The starting design is a 64-residue minibinder set against a NodB homology domain-containing protein. Nothing here has been made or assayed: the structures and the effects on binding are all computed predictions.

Target sequence: MVPVLTKVPTEQKVVFVTIDDGAIKRDSDLALLEKNGIKASLFLAHNFIAGSSDFYRKYTAAGHLIENHTMTHNLDFIHLSYEQQKAEICGMADFEEQQFGRRPVFFRPPGGPYTMAIRKAVAECGMKAIVDWETKANAGGMDYQVGAGLRPGDIVLMHFRTEFPDDLAAFLKAQKAAGLKVVLLEDYLATP

Starting binder: MEESEEYEVYFPKFLKHQIEKIKELLKKNGLDSVKVSYDPENNSLKFVAKDEEELSKLVKLLRD

Here is the predicted structure of the unmutated complex.
């Protein structure tokens, strides 16, 4: 079974940006990330991005990595049969390989919940971890589960919503205040 | 390590210090029979419902 990560246990002054969904597509969001030198892990769902692979290839060309958020983004995911859960996870992994030339290494469950069976299915589909968060940028502000600021190793959740520019601005302010460097989660966890 | 339980679910977005607040929320929503514990291995709250109907209500209440 794969581990579940809510924060990377490190004392290095790094922070990780993760962005969910993909239903709202704006070139300005990509431009804003590029302007600020941010590379992110994108947990995208097949049904939100199908037919839009060229749009998301702009993200991969810019150094962002696409990760697994299921085929359908079904909020009743935990109630699906094991075979259906595996089809949701493995199917998205196959789609990502076909469209972007890379299989995902991380999974994020729709709506947040998971089971032991889901952890097993994630491993069987070739992923290394479930990635969640303890901090998010939302509604133009920062939301911390612990303390009042960003910590070394925090995994930060954002969404490509209408508010994304305000959320990114709030994150950048918090990042500067904490003295943390944004690093791509996949690169950091791949280092031996 | 406990074996998996029928009608169990984990939510990693709720931290250990929120367990009493979550229990109060469950009680207010008629879900006080749901067992809540902290899983330190995965830094998640574990929920065990009595049946599938209670599990469904629980997930709809707590999901993001």
């Amino acid at each position: 079974m794969v581990p579940v990560l809510t924060k990377v246990p490190t004392e290095q002054k790094v922070v990780f940006v993760t962005i969910d969904d993909g239903a709202i597509k704006r070139d300005s969001d990509l431009a804003l990330l590029e302007k600020n030198g941010i590379k992110a892990s994108l947990f995208l769902a097949h049904n939100f991005i199908a037919g839009s692979s060229d749009f998301y290839r702009k993200y991969t060309a810019a150094g962002h990595l696409i990760e697994n958020h299921t085929m359908t983004h079904n909020l009743d995911f935990i109630h699906l049969s094991y075979e259906q859960q595996k089809a949701e996870i493995c199917g998205m992994a196959d789609f990502e390989e076909q469209q972007f030339g890379r299989r995902p290494v991380f999974f994020r469950p729709p709506g947040g919940p998971y089971t032991m069976a889901i952890r097993k299915a994630v491993a069987e589909c070739g992923m290394k971890a479930i990635v969640d968060w303890e901090t998010k940028a939302n509604a133009g502000g920062m939301d911390y589960q612990v303390g009042a600021g960003l910590r070394p190793g925090d995994i930060v959740l954002m969404h490509f919503r209408t508010e994304f520019p305000d959320d990114l601005a709030a994150f950048l302010k918090a990042q500067k205040a904490a003295g943390l460097k944004v690093v791509l989660l996949e690169d950091y966890l791949a280092t031996p | 390590m406990e074996e998996s339980e029928e009608y169990e679910v984990y939510f990693p977005k709720f931290l250990k210090h929120q367990i009493e607040k979550i229990k109060e929320l469950l009680k207010k929503n008629g879900l006080d029979s749901v067992k809540v514990s902290y899983d330190p291995e995965n830094n998640s709250l574990k929920f065990v419902a009595k049946d599938e109907e209670e599990l469904s209500k629980l997930v709809k209440l707590l999901r993001d």

The binder's first strand lies along a target loop, pairing backbones between its Tyr10 and the target's Tyr114. Its second helix rests on the target's Ile78 and His79, and its tail, Arg63 and Asp64, forms salt bridges with the target's Asp76 and Lys136. Each mutant is built from the incumbent, the best design so far, and compared with it.

## Mutant 1: position 42

Changing asparagine 42 to aspartate makes the design far less likely to bind, by the model. Asn42 sits in a binder loop against the target's Val4, and the mutant has no reliable placement. A charge may be costly beside that nonpolar side chain.

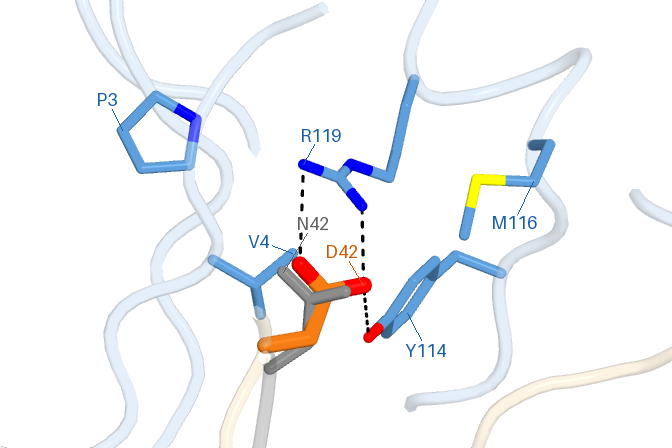
Asparagine 42 to aspartate near the target's Val4 and Arg119, with the old side chain gray, the new one orange and target residues blue. Only one of the repeated predictions is pictured each time, with dashes for its possible hydrogen bonds; the description keeps to bonds found in a majority of the models.

## Mutant 2: position 10

Tyrosine 10 to phenylalanine leaves the score essentially level. Either ring lies against the target's Tyr114 and Met116, and the backbone pairing survives, so the hydroxyl appears dispensable. With nothing gained, the incumbent keeps tyrosine.

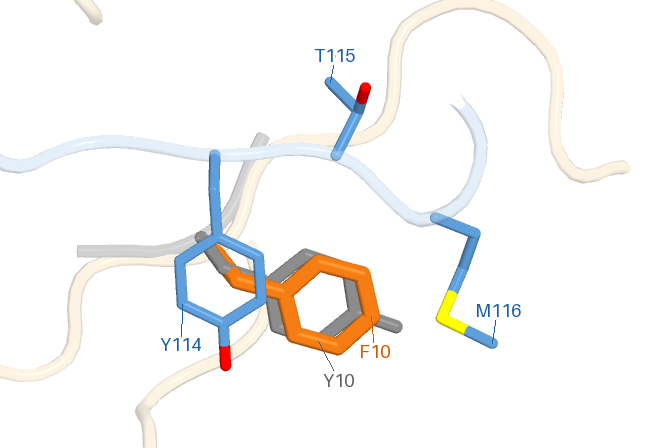
Tyrosine 10 to phenylalanine beside the target's Tyr114 and Met116.

## Mutant 3: positions 10 and 55

Combining tyrosine 10 to phenylalanine with leucine 55 to lysine gives an inferior score. Phenylalanine alone was neutral, which points to the lysine. In the second helix, Leu55 touches the target's Ile78 and His79, whereas Lys55 reaches only His79. A charged chain is probably a poor cover for isoleucine.

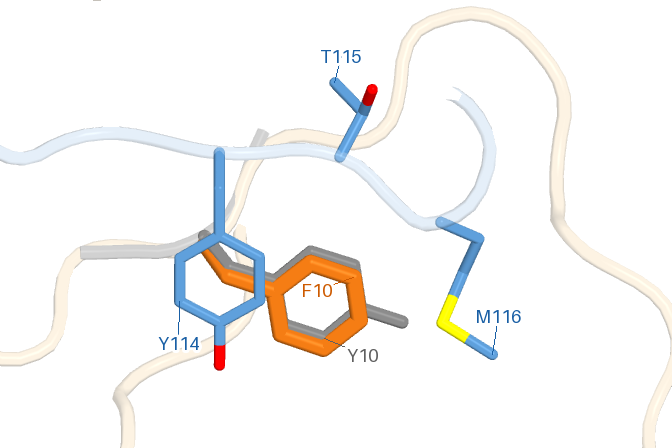
Tyrosine 10 to phenylalanine, with the target's Tyr114, Thr115 and Met116.

## Mutant 4: position 9

With valine 9 changed to arginine, the model finds binding much less likely. Val9, on the first strand, nestles against the target's Ile78 and Pro113. The mutant cannot be placed with confidence, plausibly because a long, charged side chain does not fit this nonpolar spot.

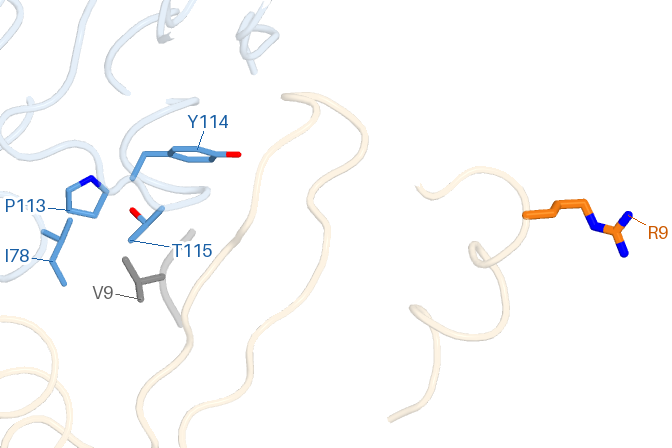
Valine 9 to arginine, overlaid on the incumbent's pose near the target's Ile78 and Pro113.

## Mutant 5: position 63

Arginine 63 to tryptophan is far inferior by the score. The arginine pairs with the target's Asp76, hydrogen bonds to the backbone of Leu75 and leans on Leu75 and Gly111. Tryptophan cannot supply that salt bridge, which may be why no dependable complex emerges.

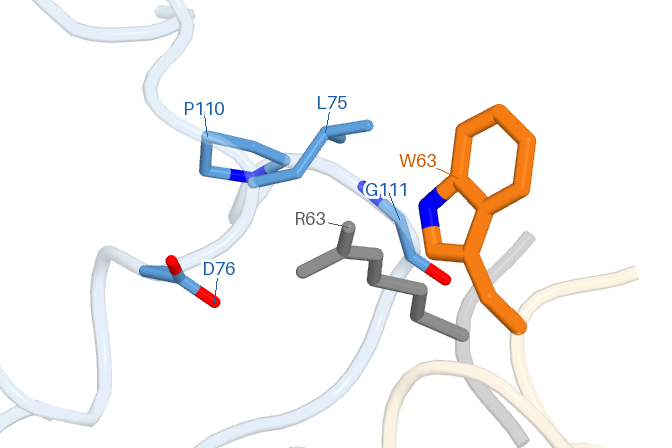
Arginine 63 to tryptophan by the target's Leu75, Asp76 and Gly111.

## Mutant 6: positions 44 and 56

Together, serine 44 to leucine and serine 56 to alanine leave the design much less likely to bind, by the model, and its position uncertain. Ser44, on the third strand, hydrogen bonds to the target's Tyr114, while helical Ser56 only grazes His79. Replacing that hydrogen-bonding hydroxyl with bulk is the likelier problem, though neither substitution is tried alone.

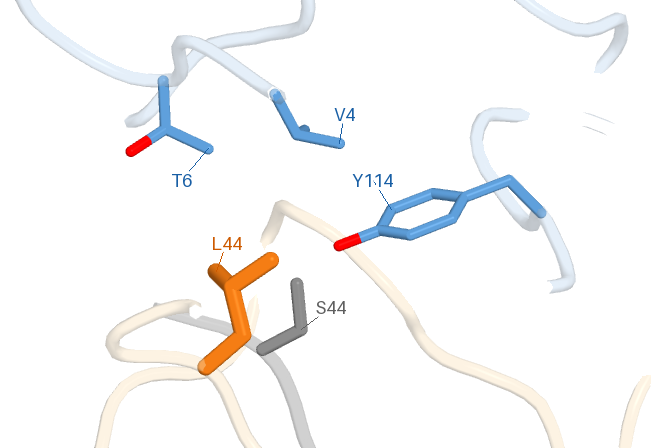
Serine 44 to leucine near the target's Val4, Thr6 and Tyr114.

## Mutant 7: position 9

Valine 9 to leucine scores far below the incumbent. Leucine is nonpolar too, yet like arginine it yields no trustworthy pose. The spot by the target's Ile78 and Pro113 seems to need valine's compact shape, and valine's branching close to the backbone also suits a strand.

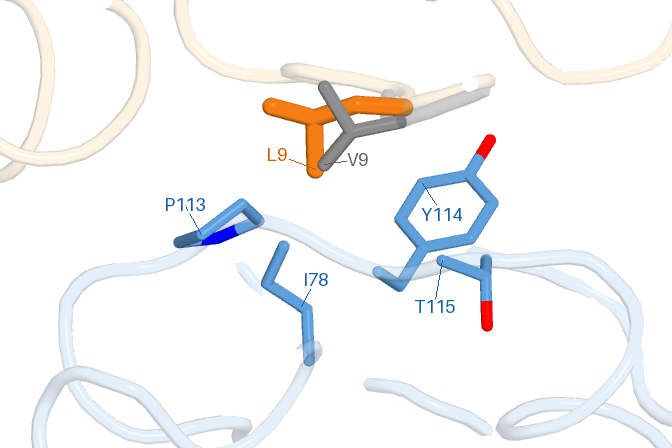
Valine 9 to leucine beside the target's Ile78 and Pro113.

## Mutant 8: position 59

The model rates valine 59 to isoleucine as less likely to bind. Both residues reach the target's Ile78 from the second helix, but elsewhere the binder's Leu15 leaves Glu134, its Gln18 leaves Gln145 and its Arg63 leaves Gly111. The extra carbon may nudge the whole binder out of position.

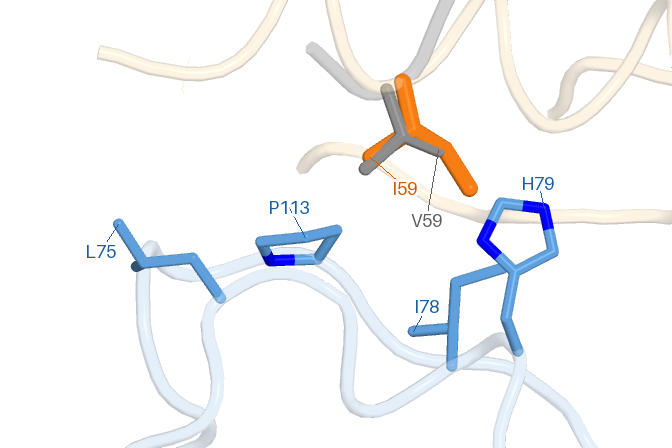
Valine 59 to isoleucine near the target's Ile78 and His79.

## Mutant 9: position 13

Lysine 13 to glutamine is superior by the score. This loop residue keeps its backbone hydrogen bond to the target's Gln145, and now also bonds to the backbone of Gly111 and settles against Gly112 and Trp133. A shorter, neutral amide apparently fits better here, even though the binder's Gln18 loses its bond to Gln145. The mutant becomes the incumbent.

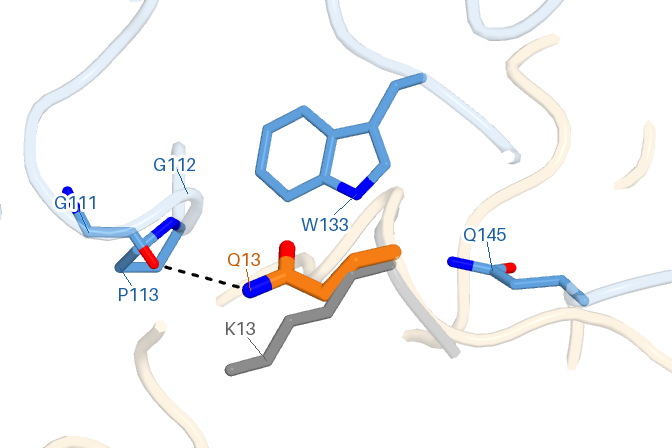
Lysine 13 to glutamine among the target's Gly111, Gly112, Trp133 and Gln145.

## Mutant 10: positions 9 and 63

Valine 9 to histidine plus arginine 63 to isoleucine makes binding far less likely, by the model, with no convincing pose. The pair removes both the small nonpolar partner of the target's Ile78 and the charge facing Asp76. Each position has resisted change before, so either could be responsible.

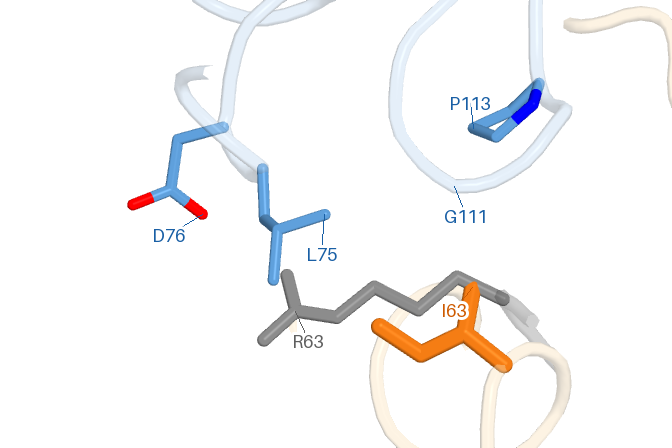
Arginine 63 to isoleucine, overlaid on the incumbent's pose by the target's Leu75 and Asp76.

## Mutant 11: position 12

Swapping proline 12 to glycine makes the design more likely to bind, by the model. At the end of the first strand, proline presses on the target's Tyr114 and Asp132, whereas glycine forms a backbone hydrogen bond to Asp132. Glycine offers the backbone NH that proline lacks, and may let the chain lie closer. The binder's Gln18 also regains Gln145, and its Glu41 pairs with Arg119. Gly12 is carried forward alongside Gln13.

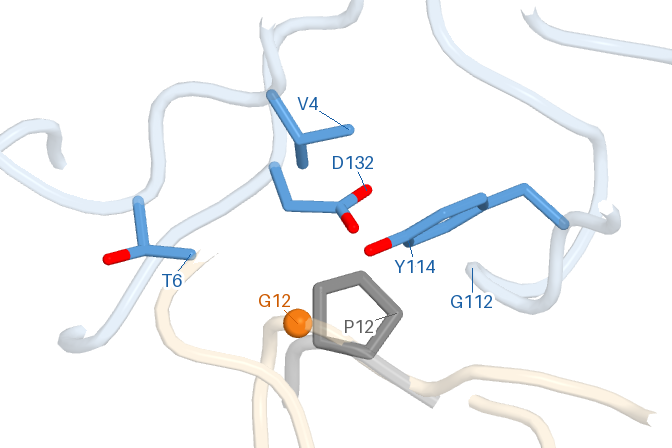
Proline 12 to glycine near the target's Tyr114 and Asp132.

## Mutant 12: positions 8 and 56

Glutamate 8 to arginine with serine 56 to alanine is inferior by the score. Before and after, these positions merely brush the target's Thr115 and His79, respectively, so direct contacts explain little. The salt bridge from the binder's Glu41 to Arg119 disappears, but neither substitution can be singled out.

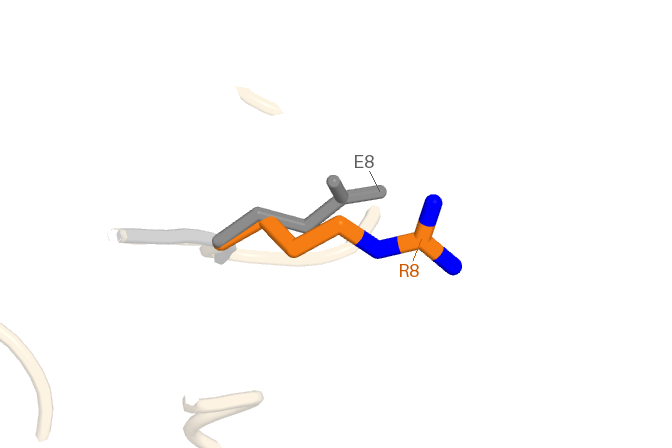
Glutamate 8 to arginine, with no target residue near enough to draw.

## Mutant 13: positions 13 and 17

Glutamine 13 to glycine and histidine 17 to lysine together produce a superior score. Gly13 gives up the glutamine's hydrogen bonds and hardly touches the target. In the first helix, His17's bond to the backbone of the target's Gln145 gives way to Lys17 lying against Val146.

Elsewhere, the binder's Asn42 gains a hydrogen bond to the backbone of Val4 and its Asp64 one to His159, while the Glu41 salt bridge and some packing are lost. A more flexible loop may let the binder reseat, though the credit cannot be divided. Both substitutions join Gly12 in the incumbent.

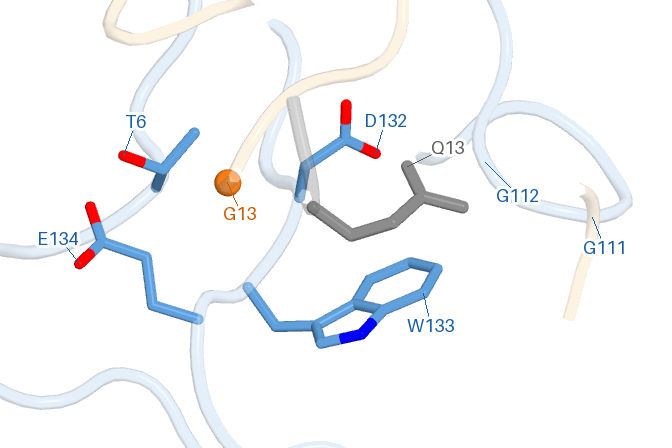
Glutamine 13 to glycine near the target's Gly111, Trp133 and Glu134.

## Mutant 14: position 42

On this background, asparagine 42 to aspartate is less likely to bind, by the model. Asp42 still touches the target's Val4 and gains a salt bridge to Arg119, but lacks the amide that donates a hydrogen bond to Val4's backbone. The binder's Gly12 and Asp64 also lose their bonds to Asp132 and His159. As in the first mutant, a neutral amide seems the better neighbor for Val4.

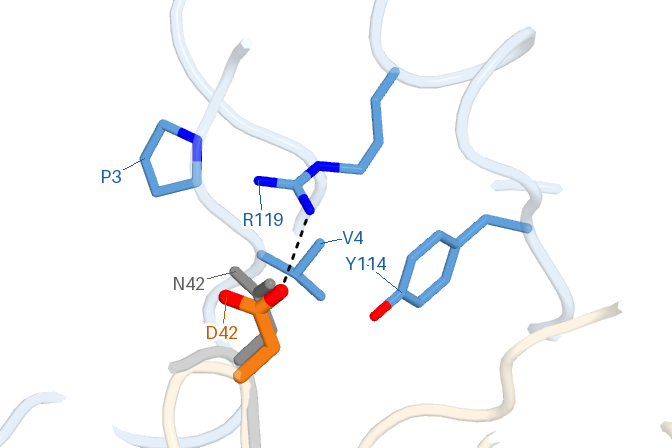
Asparagine 42 to aspartate beside the target's Val4 and Arg119.

## Mutant 15: position 12

Glycine 12 to asparagine proves far inferior by the score. Asn12 rests on the target's Asp132 and bonds to the backbone of Trp133, but glycine's backbone bond to Asp132 is gone. The binder's Asn43 picks up bonds to Thr6 and Glu134, while its Lys17, Gln18 and Asp64 let go of Val146, Gln145 and His159. Since proline also trails glycine, there may be little room for a side chain here.

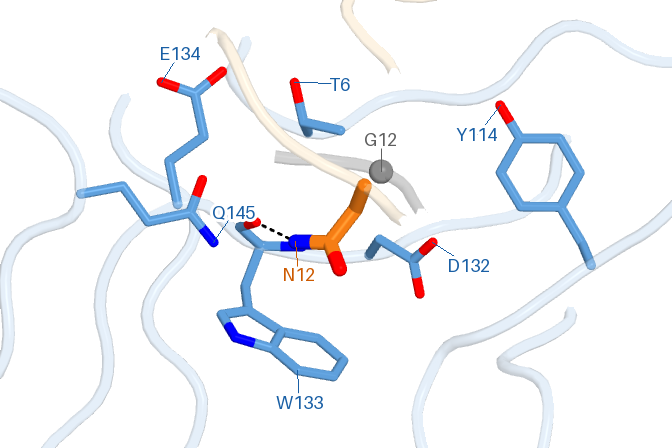
Glycine 12 to asparagine by the target's Asp132 and Trp133.

## What the target wants

The best design overall is mutant 13, which differs from the start by proline 12 to glycine, lysine 13 to glycine and histidine 17 to lysine. The model finds it far more likely to bind than the starting design, and is confident of its interface.

Final binder: MEESEEYEVYFGGFLKKQIEKIKELLKKNGLDSVKVSYDPENNSLKFVAKDEEELSKLVKLLRD

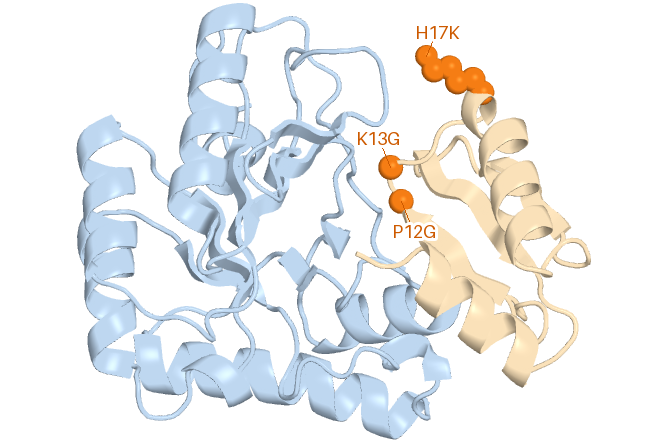
The final complex, with the target pale blue, the binder pale orange and side chains that differ from the start as orange spheres.

The predictions favor nonpolar side chains of just the right size around the target's Ile78: valine at binder positions 9 and 59, and leucine at 55. They favor an aromatic ring at 10, with or without a hydroxyl, against the target's Tyr114 and Met116. The polar anchors to keep are the binder's Arg63 facing Asp76, Asn42 facing Val4 and probably Ser44 facing Tyr114. The binder's Asp64 reaches Lys136 and His159, but was never varied.

Near the target's Asp132, the model prefers glycine at binder position 12, followed by the combination of Gly13 and Lys17. It disfavors extra bulk or charge against Ile78, proline or asparagine at 12, a nonpolar replacement for Arg63, and aspartate at 42, even when that aspartate makes a new salt bridge.